The starting design is a nanobody of 121 residues, modelled against a YciI family protein from Solirubrobacterales.

Target sequence: MFVLSLTYIVDLEEVDRVRDDHLAWISTQYEAGRFIASGPKVPRTGGVILAKAMPRDELDEVIASDPFTREGIATYNVAQFTATTTADELAALQERV

Starting nanobody: QVQLVESGGGLVQAGDSLRLSCAASGLTSSINWMGWFRQAPGREREFVASINLYKNKKYGTDSVKGRFAISRDNAKNTMYLQMNSLKPEDTAVYYCAALLRLRGSLPIMYWGQGTQVTVSS

Folding the sequences together gives this model.
């Protein structure tokens, strides 16, 4: 699985200008079954996306297609982990060791 | 592959000016964005100002608009932050950042070590 940490590299007016396009892209990734949960950081310095396991080259294409990447609004930091333990209600996300 | 060195911080009085410098070395031709962040003790690092080098556009957070101006000297691979009308609330460690884009890869962000700015009332 992946934890995607977005950092805004422009002011919030520019973030807000592109935000609807970003949220539309977010919806397409949920429909494709790639994303588990996502939202803005607190305080609003960026965002976090929790993504299912996928090939890294597929993830990189997904990130490159984000309007926030394409418009220079945010940069991504990628942390990959193996979900060897989950809460019971999230057991379907558990990954083999 | 890129090193960033900040300079120009110090102790000043409210209303004073400072000019911060950020010298970049290494794969500087691959830099497509440069900017400044700041972090006060006990607070999260926050965006201050940036330059998108492809669009030639400058950005700045609301609290510094009209007071801070970002600029770049292409010949020296150096970015500047001119800070005017400084307030005690501007007290922080200021970090330079650069975003590298290599062909066929995602952008990578590099950080400087930071320079302290202290504004006394």
């Amino acid at each position: 699985m992946f934890v995607l940490s977005l950092t805004y590299i422009v002011d919030l007016e520019e973030v807000d200008r592109v935000r609807d396009d970003h949220l539309a892209w977010i919806s397409t990734q949920y429909e494709a079954g790639r994303f588990i949960a996502s939202g803005p950081k607190v305080p609003r310095t960026g965002g976090v996306i929790l993504a299912k396991a996928m090939p890294r080259d597929e993830l990189d294409e997904v990130i490159a297609s984000d309007p926030f990447t394409r418009e220079g609004i945010a940069t991504y930091n990628v942390a990959q982990f193996t979900a060897t333990t989950t809460a019971d209600e999230l057991a379907a996300l558990q990954e083999r060791v | 592959q890129v090193q960033l060195v900040e300079s120009g911080g110090g102790l000043v009085q409210a209303g004073d000016s400072l000019r911060l410098s950020c010298a970049a070395s290494g794969l500087t031709s691959s830099i497509n964005w440069m900017g400044w962040f700041r972090q006060a003790p006990g607070r999260e690092r926050e965006f201050v100002a940036s330059i998108n080098l492809y669009k030639n556009k400058k950005y700045g957070t609301d609290s510094v608009k009209g007071r801070f101006a970002i600029s770049r000297d292409n010949a020296k691979n150096t970015m500047y932050l001119q800070m005017n009308s400084l307030k005690p609330e501007d007290t922080a460690v200021y970090y330079c950042a650069a975003l590298l884009r290599l062909r066929g890869s995602l952008p990578i962000m590099y950080w400087g070590q930071g320079t302290q700015v202290t504004v006394s009332s």

All structures and binding outcomes here are computer predictions, not measurements. Residues are numbered sequentially along each chain, without an antibody numbering scheme.

The nanobody meets the target with its framework as well as its CDR loops. Its Trp33 and Ser50 hydrogen-bond to the backbone of target Ile9, while its Phe37, Phe47 and Tyr59 lie along the target's stretch from Thr7 to Glu14. Binder Lys65 forms a salt bridge with target Glu13, and binder Glu44 rests on target Pro43. In CDR3, Leu99 and Met109 meet the target's strand residue Thr75, and Leu106 leans against a helix. Each trial edits the parent, meaning the best design so far.

The first trial is S50D+L99F, replacing the CDR2 serine bonded to target Ile9 and a CDR3 leucine touching target Thr75. In this binder, the pair is predicted to reduce binding sharply, and no reliable binding pose emerges. Aspartate adds charge and phenylalanine adds bulk, but this trial cannot separate their effects.

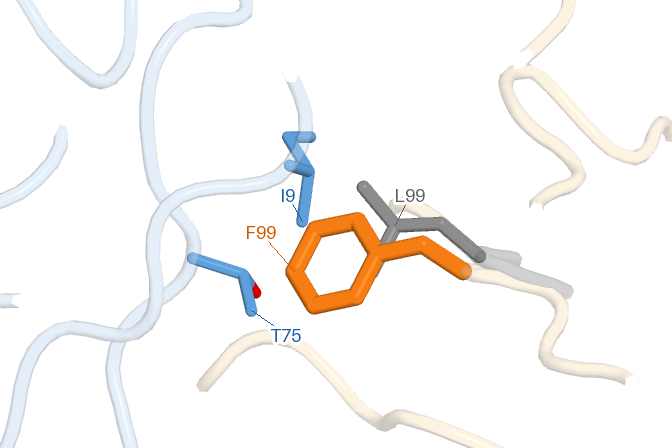
L99F, laid onto the parent's pose, with the old side chain in gray, the new one in orange, and target Ile9 and Thr75 in blue. In every panel, a dashed line is a polar contact in that particular model; only those that persist from model to model count as bonds in the text.

S50K changes only the serine that bonds to the backbone of target Ile9. The computed call is strongly unfavorable, and the variant cannot be placed with confidence. A site this close to the target's backbone probably suits a small, neutral side chain better than a long, charged one.

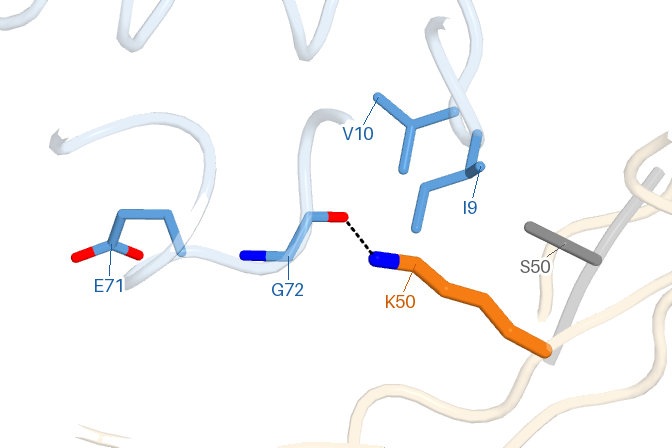
S50K with target Ile9, Val10, Glu71 and Gly72.

K57I replaces a CDR2 lysine that only grazes target Glu14. Taken on its own, it appears to disfavor predicted binding heavily, leaving no dependable pose. So faint a contact does not explain so large a loss, though longer-range attraction to this acidic part of the target may matter.

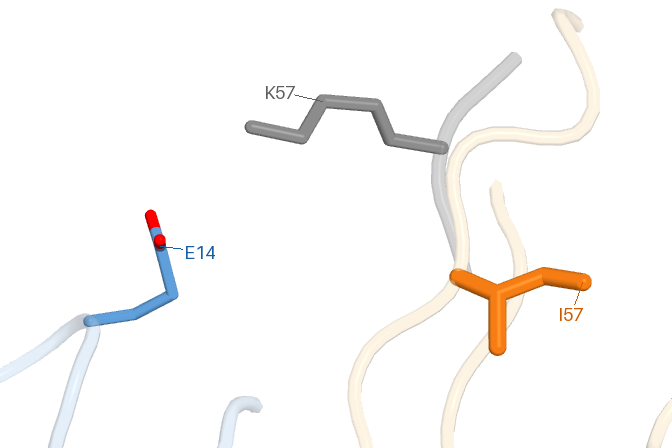
K57I, laid onto the parent's pose, with target Glu14.

K57I+L106I combines that edit with an isomer swap at CDR3 Leu106, which lies against target Asp60, Ile63 and Ala64. The predicted verdict is a large loss, again without a trustworthy pose. Since K57I is already very costly alone, little can be learned about isoleucine at position 106.

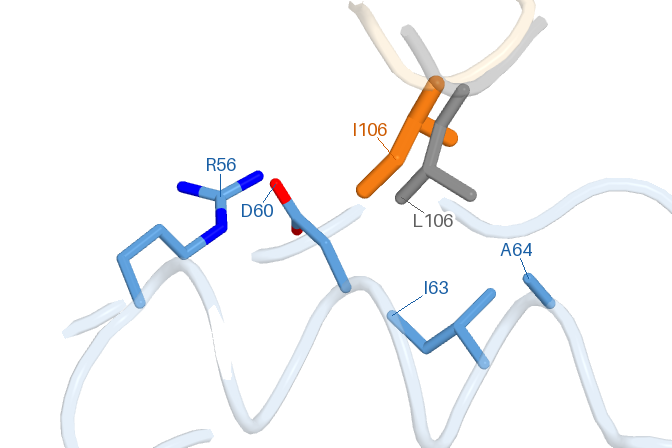
L106I, laid onto the parent's pose, with target Arg56, Asp60, Ile63 and Ala64.

L99F alone puts an aromatic ring in place of the leucine touching target Thr75. Predicted affinity is severely compromised, and the binding arrangement becomes uncertain. The ring may be too large for the space beside the strand. This edit could account for the first trial's result, so the effect of S50D remains unknown.

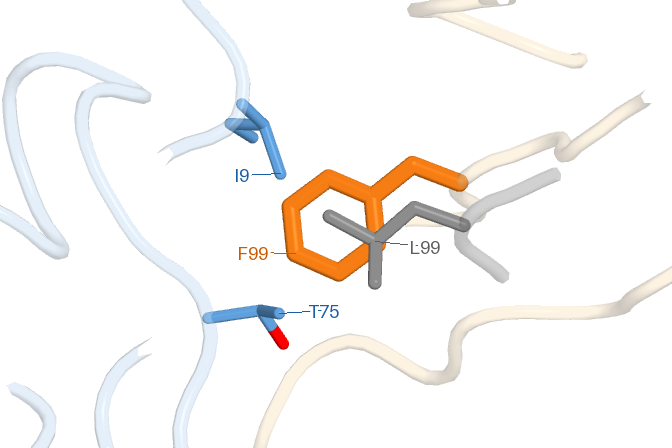
L99F with target Ile9 and Thr75.

L99R+M109L changes both CDR3 residues that meet target Thr75. In this binder, the pair greatly reduces modelled binding and yields no convincing complex. Arginine would fit the idea of crowding at position 99, although the two edits are not separated here.

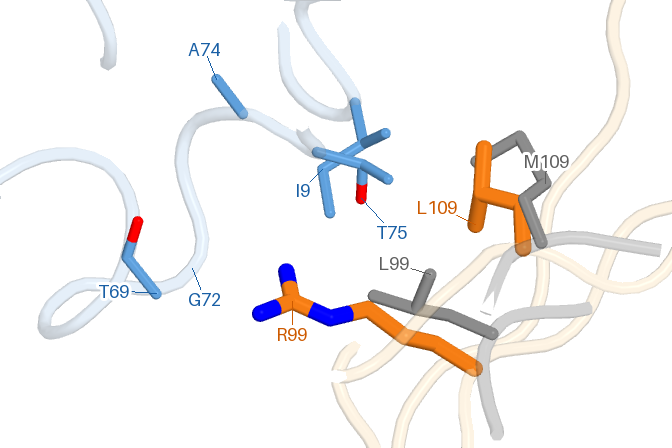
L99R+M109L with target Ile9, Thr69, Gly72, Ala74 and Thr75.

I108E puts a negative charge in CDR3, replacing an isoleucine that has no lasting contact with the target. The computed call is favorable, and this variant becomes the parent. The glutamate makes no lasting contact either, so direct interactions do not explain the gain. Perhaps a polar residue here helps the loop adopt its bound shape.

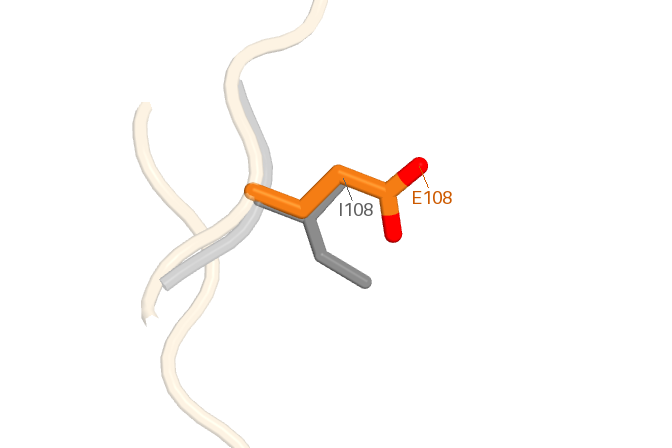
I108E, with no target residue near enough to draw.

W33L+K55H replaces two loop residues. Trp33 in CDR1 covers target Ile9 and bonds to its backbone, while Lys55 in CDR2 holds target Glu71 through a salt bridge and a hydrogen bond to its backbone. Taken together, the edits appear to disfavor predicted binding strongly. Leu33 still touches Ile9 but lacks the hydrogen bond, and His55 loses hold of the target. Binder Phe37 gains contact with Ile9, while binder Glu44 leaves target Pro43. Shorter and mostly uncharged, histidine is probably a poor substitute for lysine, but either edit could contribute.

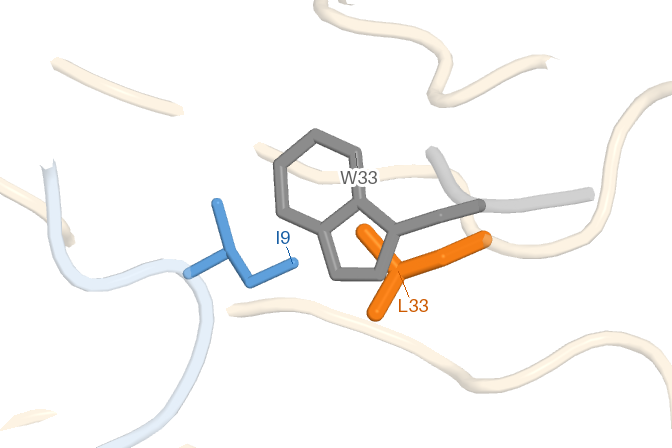
W33L with target Ile9.

W33G removes the side chain that covers and bonds to target Ile9. The predicted verdict is a loss. Gly33 makes no persistent contact, although binder Phe37 again reaches Ile9. The missing packing and hydrogen bond are the likely cost. This decline is milder than the previous one, which casts suspicion on K55H without proving its role.

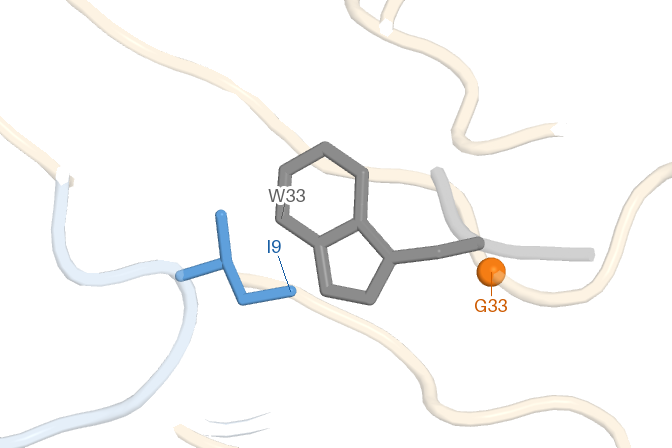
W33G with target Ile9.

Y59L replaces the CDR2 tyrosine lying across target Val10 and Glu14. Expected affinity is badly compromised, and no pose is reliable enough to inspect. Leucine may lack the reach and flat surface needed to span both residues.

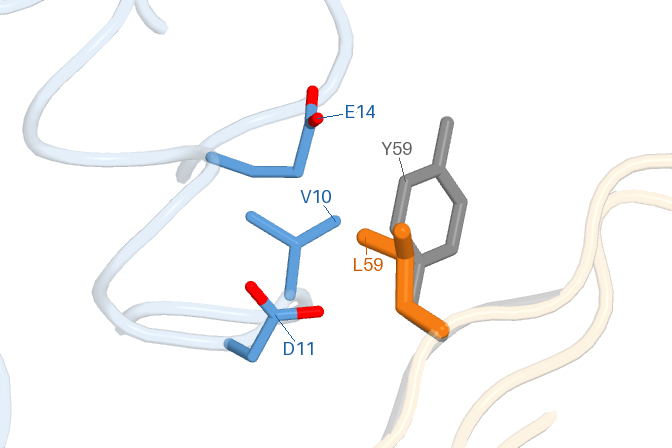
Y59L, laid onto the parent's pose, with target Val10, Asp11 and Glu14.

W33Q+L99V exchanges the tryptophan on target Ile9 for glutamine and shortens the leucine on target Thr75. In this binder, the pair boosts predicted binding, and both edits join I108E in the parent. Gln33 touches target Ile9 and Gly72 and hydrogen-bonds to the Gly72 backbone, while Val99 keeps the Thr75 contact. Binder Phe37 and Ser50 now nestle against Ile9, and binder Arg101 bonds to the backbone of target Thr69. The smaller side chains may let the surfaces settle closer while retaining a polar anchor, but neither edit can be credited alone.

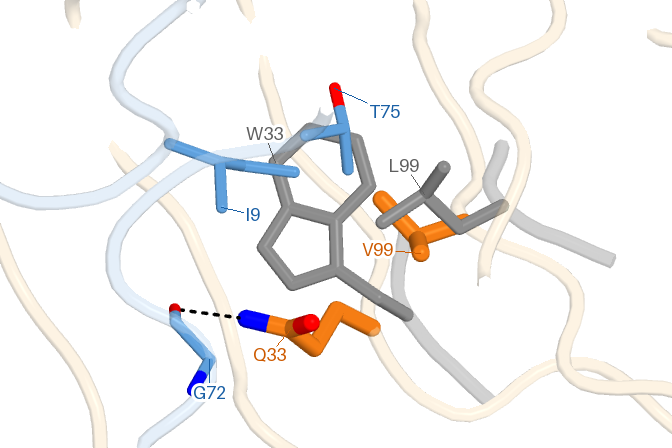
W33Q+L99V with target Ile9, Gly72 and Thr75.

K55H+M109K alters the lysine paired with target Glu71, which also lies near the like charge of target Arg17, and the methionine now touching target Thr7, Ile9 and Thr75. The computed call is strongly unfavorable, with no credible pose. Losing the salt bridge may outweigh any relief from repulsion, and a charge beside Ile9 may also be costly. Both trials containing K55H fare poorly, but neither isolates it.

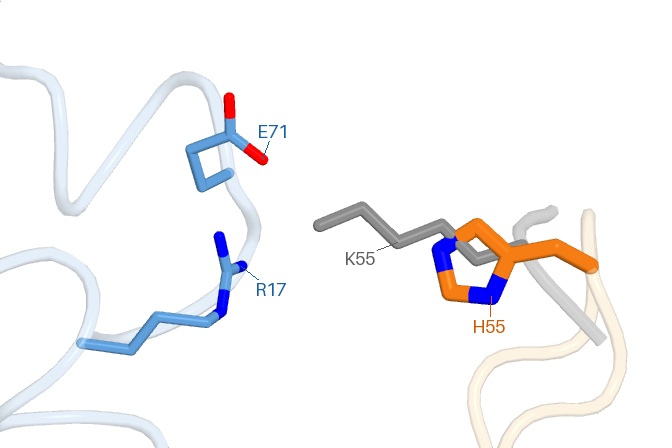
K55H, laid onto the parent's pose, with target Arg17 and Glu71.

P107N replaces the CDR3 proline resting on target Thr69. Taken on its own, it appears to disfavor binding in the model. Asn107 only brushes target Thr69 and Tyr76. The hydrogen bonds from binder Gly60 to target Asp11 and from binder Arg101 to Thr69 disappear, and binder Leu106 leaves target Ala64. These scattered losses suggest that proline's rigidity helps position the loop.

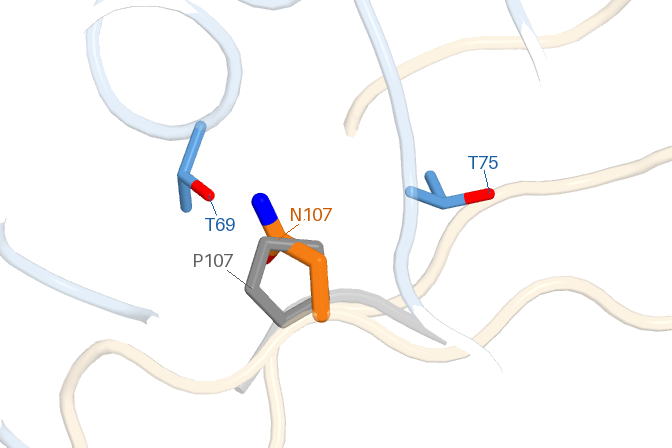
P107N with target Thr69 and Thr75.

M109W enlarges the methionine that spans target Thr7, Ile9 and Thr75. The predicted verdict is a loss. Trp109 keeps those partners and adds a hydrogen bond to the Thr75 backbone, so the contacts do not account for the result. Accommodating the rigid ring may cost more than the bond returns.

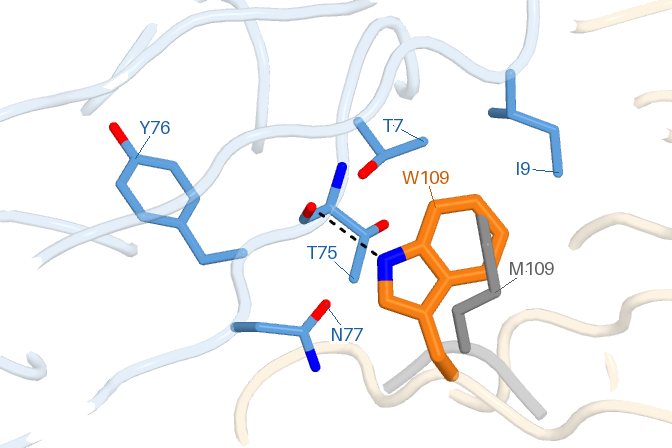
M109W with target Thr7, Ile9, Thr75, Tyr76 and Asn77.

R101K+M109L changes the CDR3 arginine bonded to the backbone of target Thr69, along with the same methionine. Predicted affinity is essentially unaltered, and the parent stays. Lys101 has no stable contact, while Leu109 keeps target Thr7 and Thr75 but misses Ile9. The lost interactions seem dispensable here, perhaps because each replacement preserves its predecessor's charge or hydrophobic character.

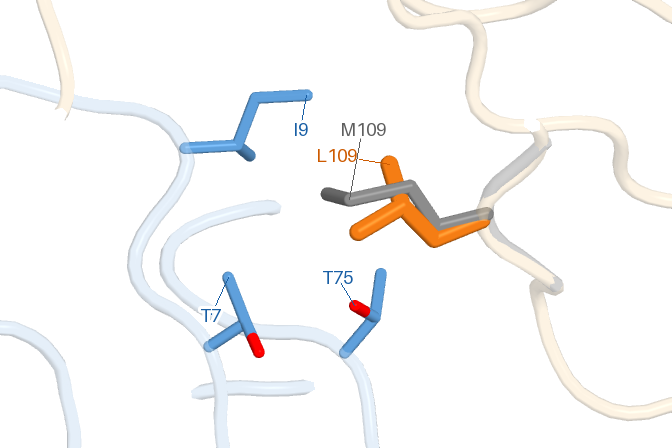
M109L with target Thr7, Ile9 and Thr75.

Y59N puts a small amide in place of the tyrosine on target Val10 and Glu14. In this binder, it reduces predicted binding. Asn59 retains only Val10, and binder Gly60 loses its bond to target Asp11. Binder Lys57 gains a salt bridge to Glu14 but approaches the like charge of target Arg17, which binder Lys55 now avoids. As with leucine, a shorter side chain seems unable to replace the ring's broad contact.

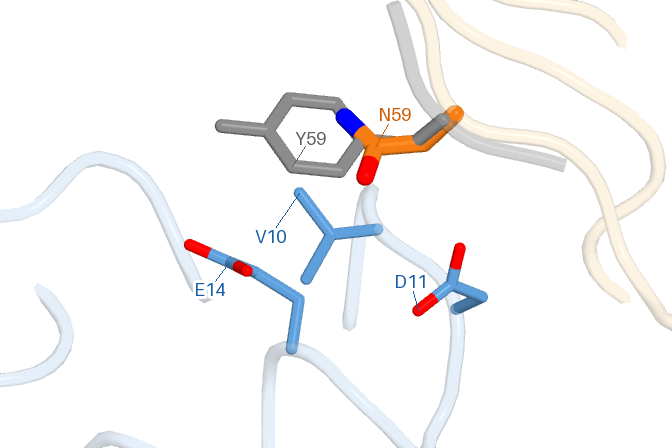
Y59N with target Val10, Asp11 and Glu14.

L106F enlarges the leucine lying against target Asp60, Ile63 and Ala64. The computed call is about neutral, so the edit is not kept. Phe106 trades Ala64 for target Tyr76, while binder Gly60 and Arg101 lose their hydrogen bonds to the target. The new aromatic contact may roughly offset these losses.

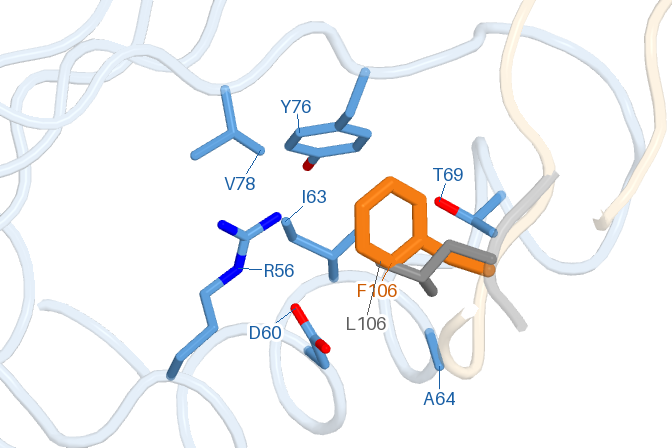
L106F with target Arg56, Asp60, Ile63, Ala64, Thr69, Tyr76 and Val78.

The best design overall carries W33Q+L99V+I108E and is predicted to bind far better than the start, with a confidently modelled interface.

Final nanobody: QVQLVESGGGLVQAGDSLRLSCAASGLTSSINQMGWFRQAPGREREFVASINLYKNKKYGTDSVKGRFAISRDNAKNTMYLQMNSLKPEDTAVYYCAAVLRLRGSLPEMYWGQGTQVTVSS

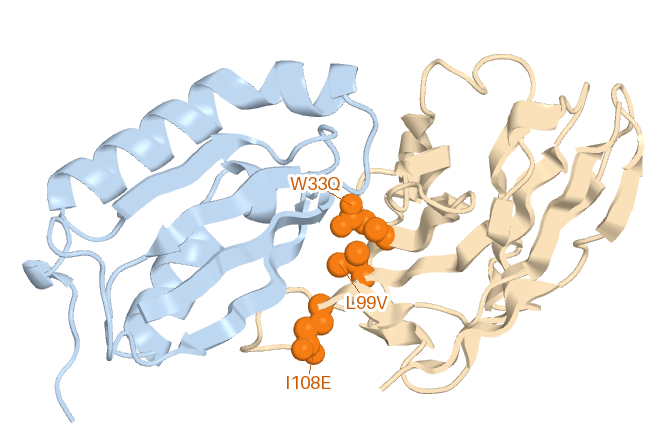
The final complex, with the target in pale blue, the binder in pale orange, and the side chains changed by W33Q+L99V+I108E as orange spheres.

The predictions favor a binder that surrounds target Ile9 and engages the nearby backbone. Binder Phe37, Phe47 and Met109 supply hydrophobic packing, while a small Ser50 and a polar Gln33 supply hydrogen bonds. Gln33 is favored in combination with a compact Val99 against target Thr75. The binder's Tyr59 is preferred across target Val10 and Glu14, and its Lys55, Lys57 and Lys65 complement an acidic surface, though only Lys57 is tested alone.

In CDR3, the predictions favor proline at 107 and glutamate at 108, even though the latter makes no steady contact. They accept leucine or phenylalanine at 106 and a medium-sized hydrophobic side chain at 109. They argue against lysine at binder position 50, glycine at 33, isoleucine at 57, shorter side chains at 59 and large rings at 99 or 109, and more tentatively against giving up the salt bridge to target Glu71.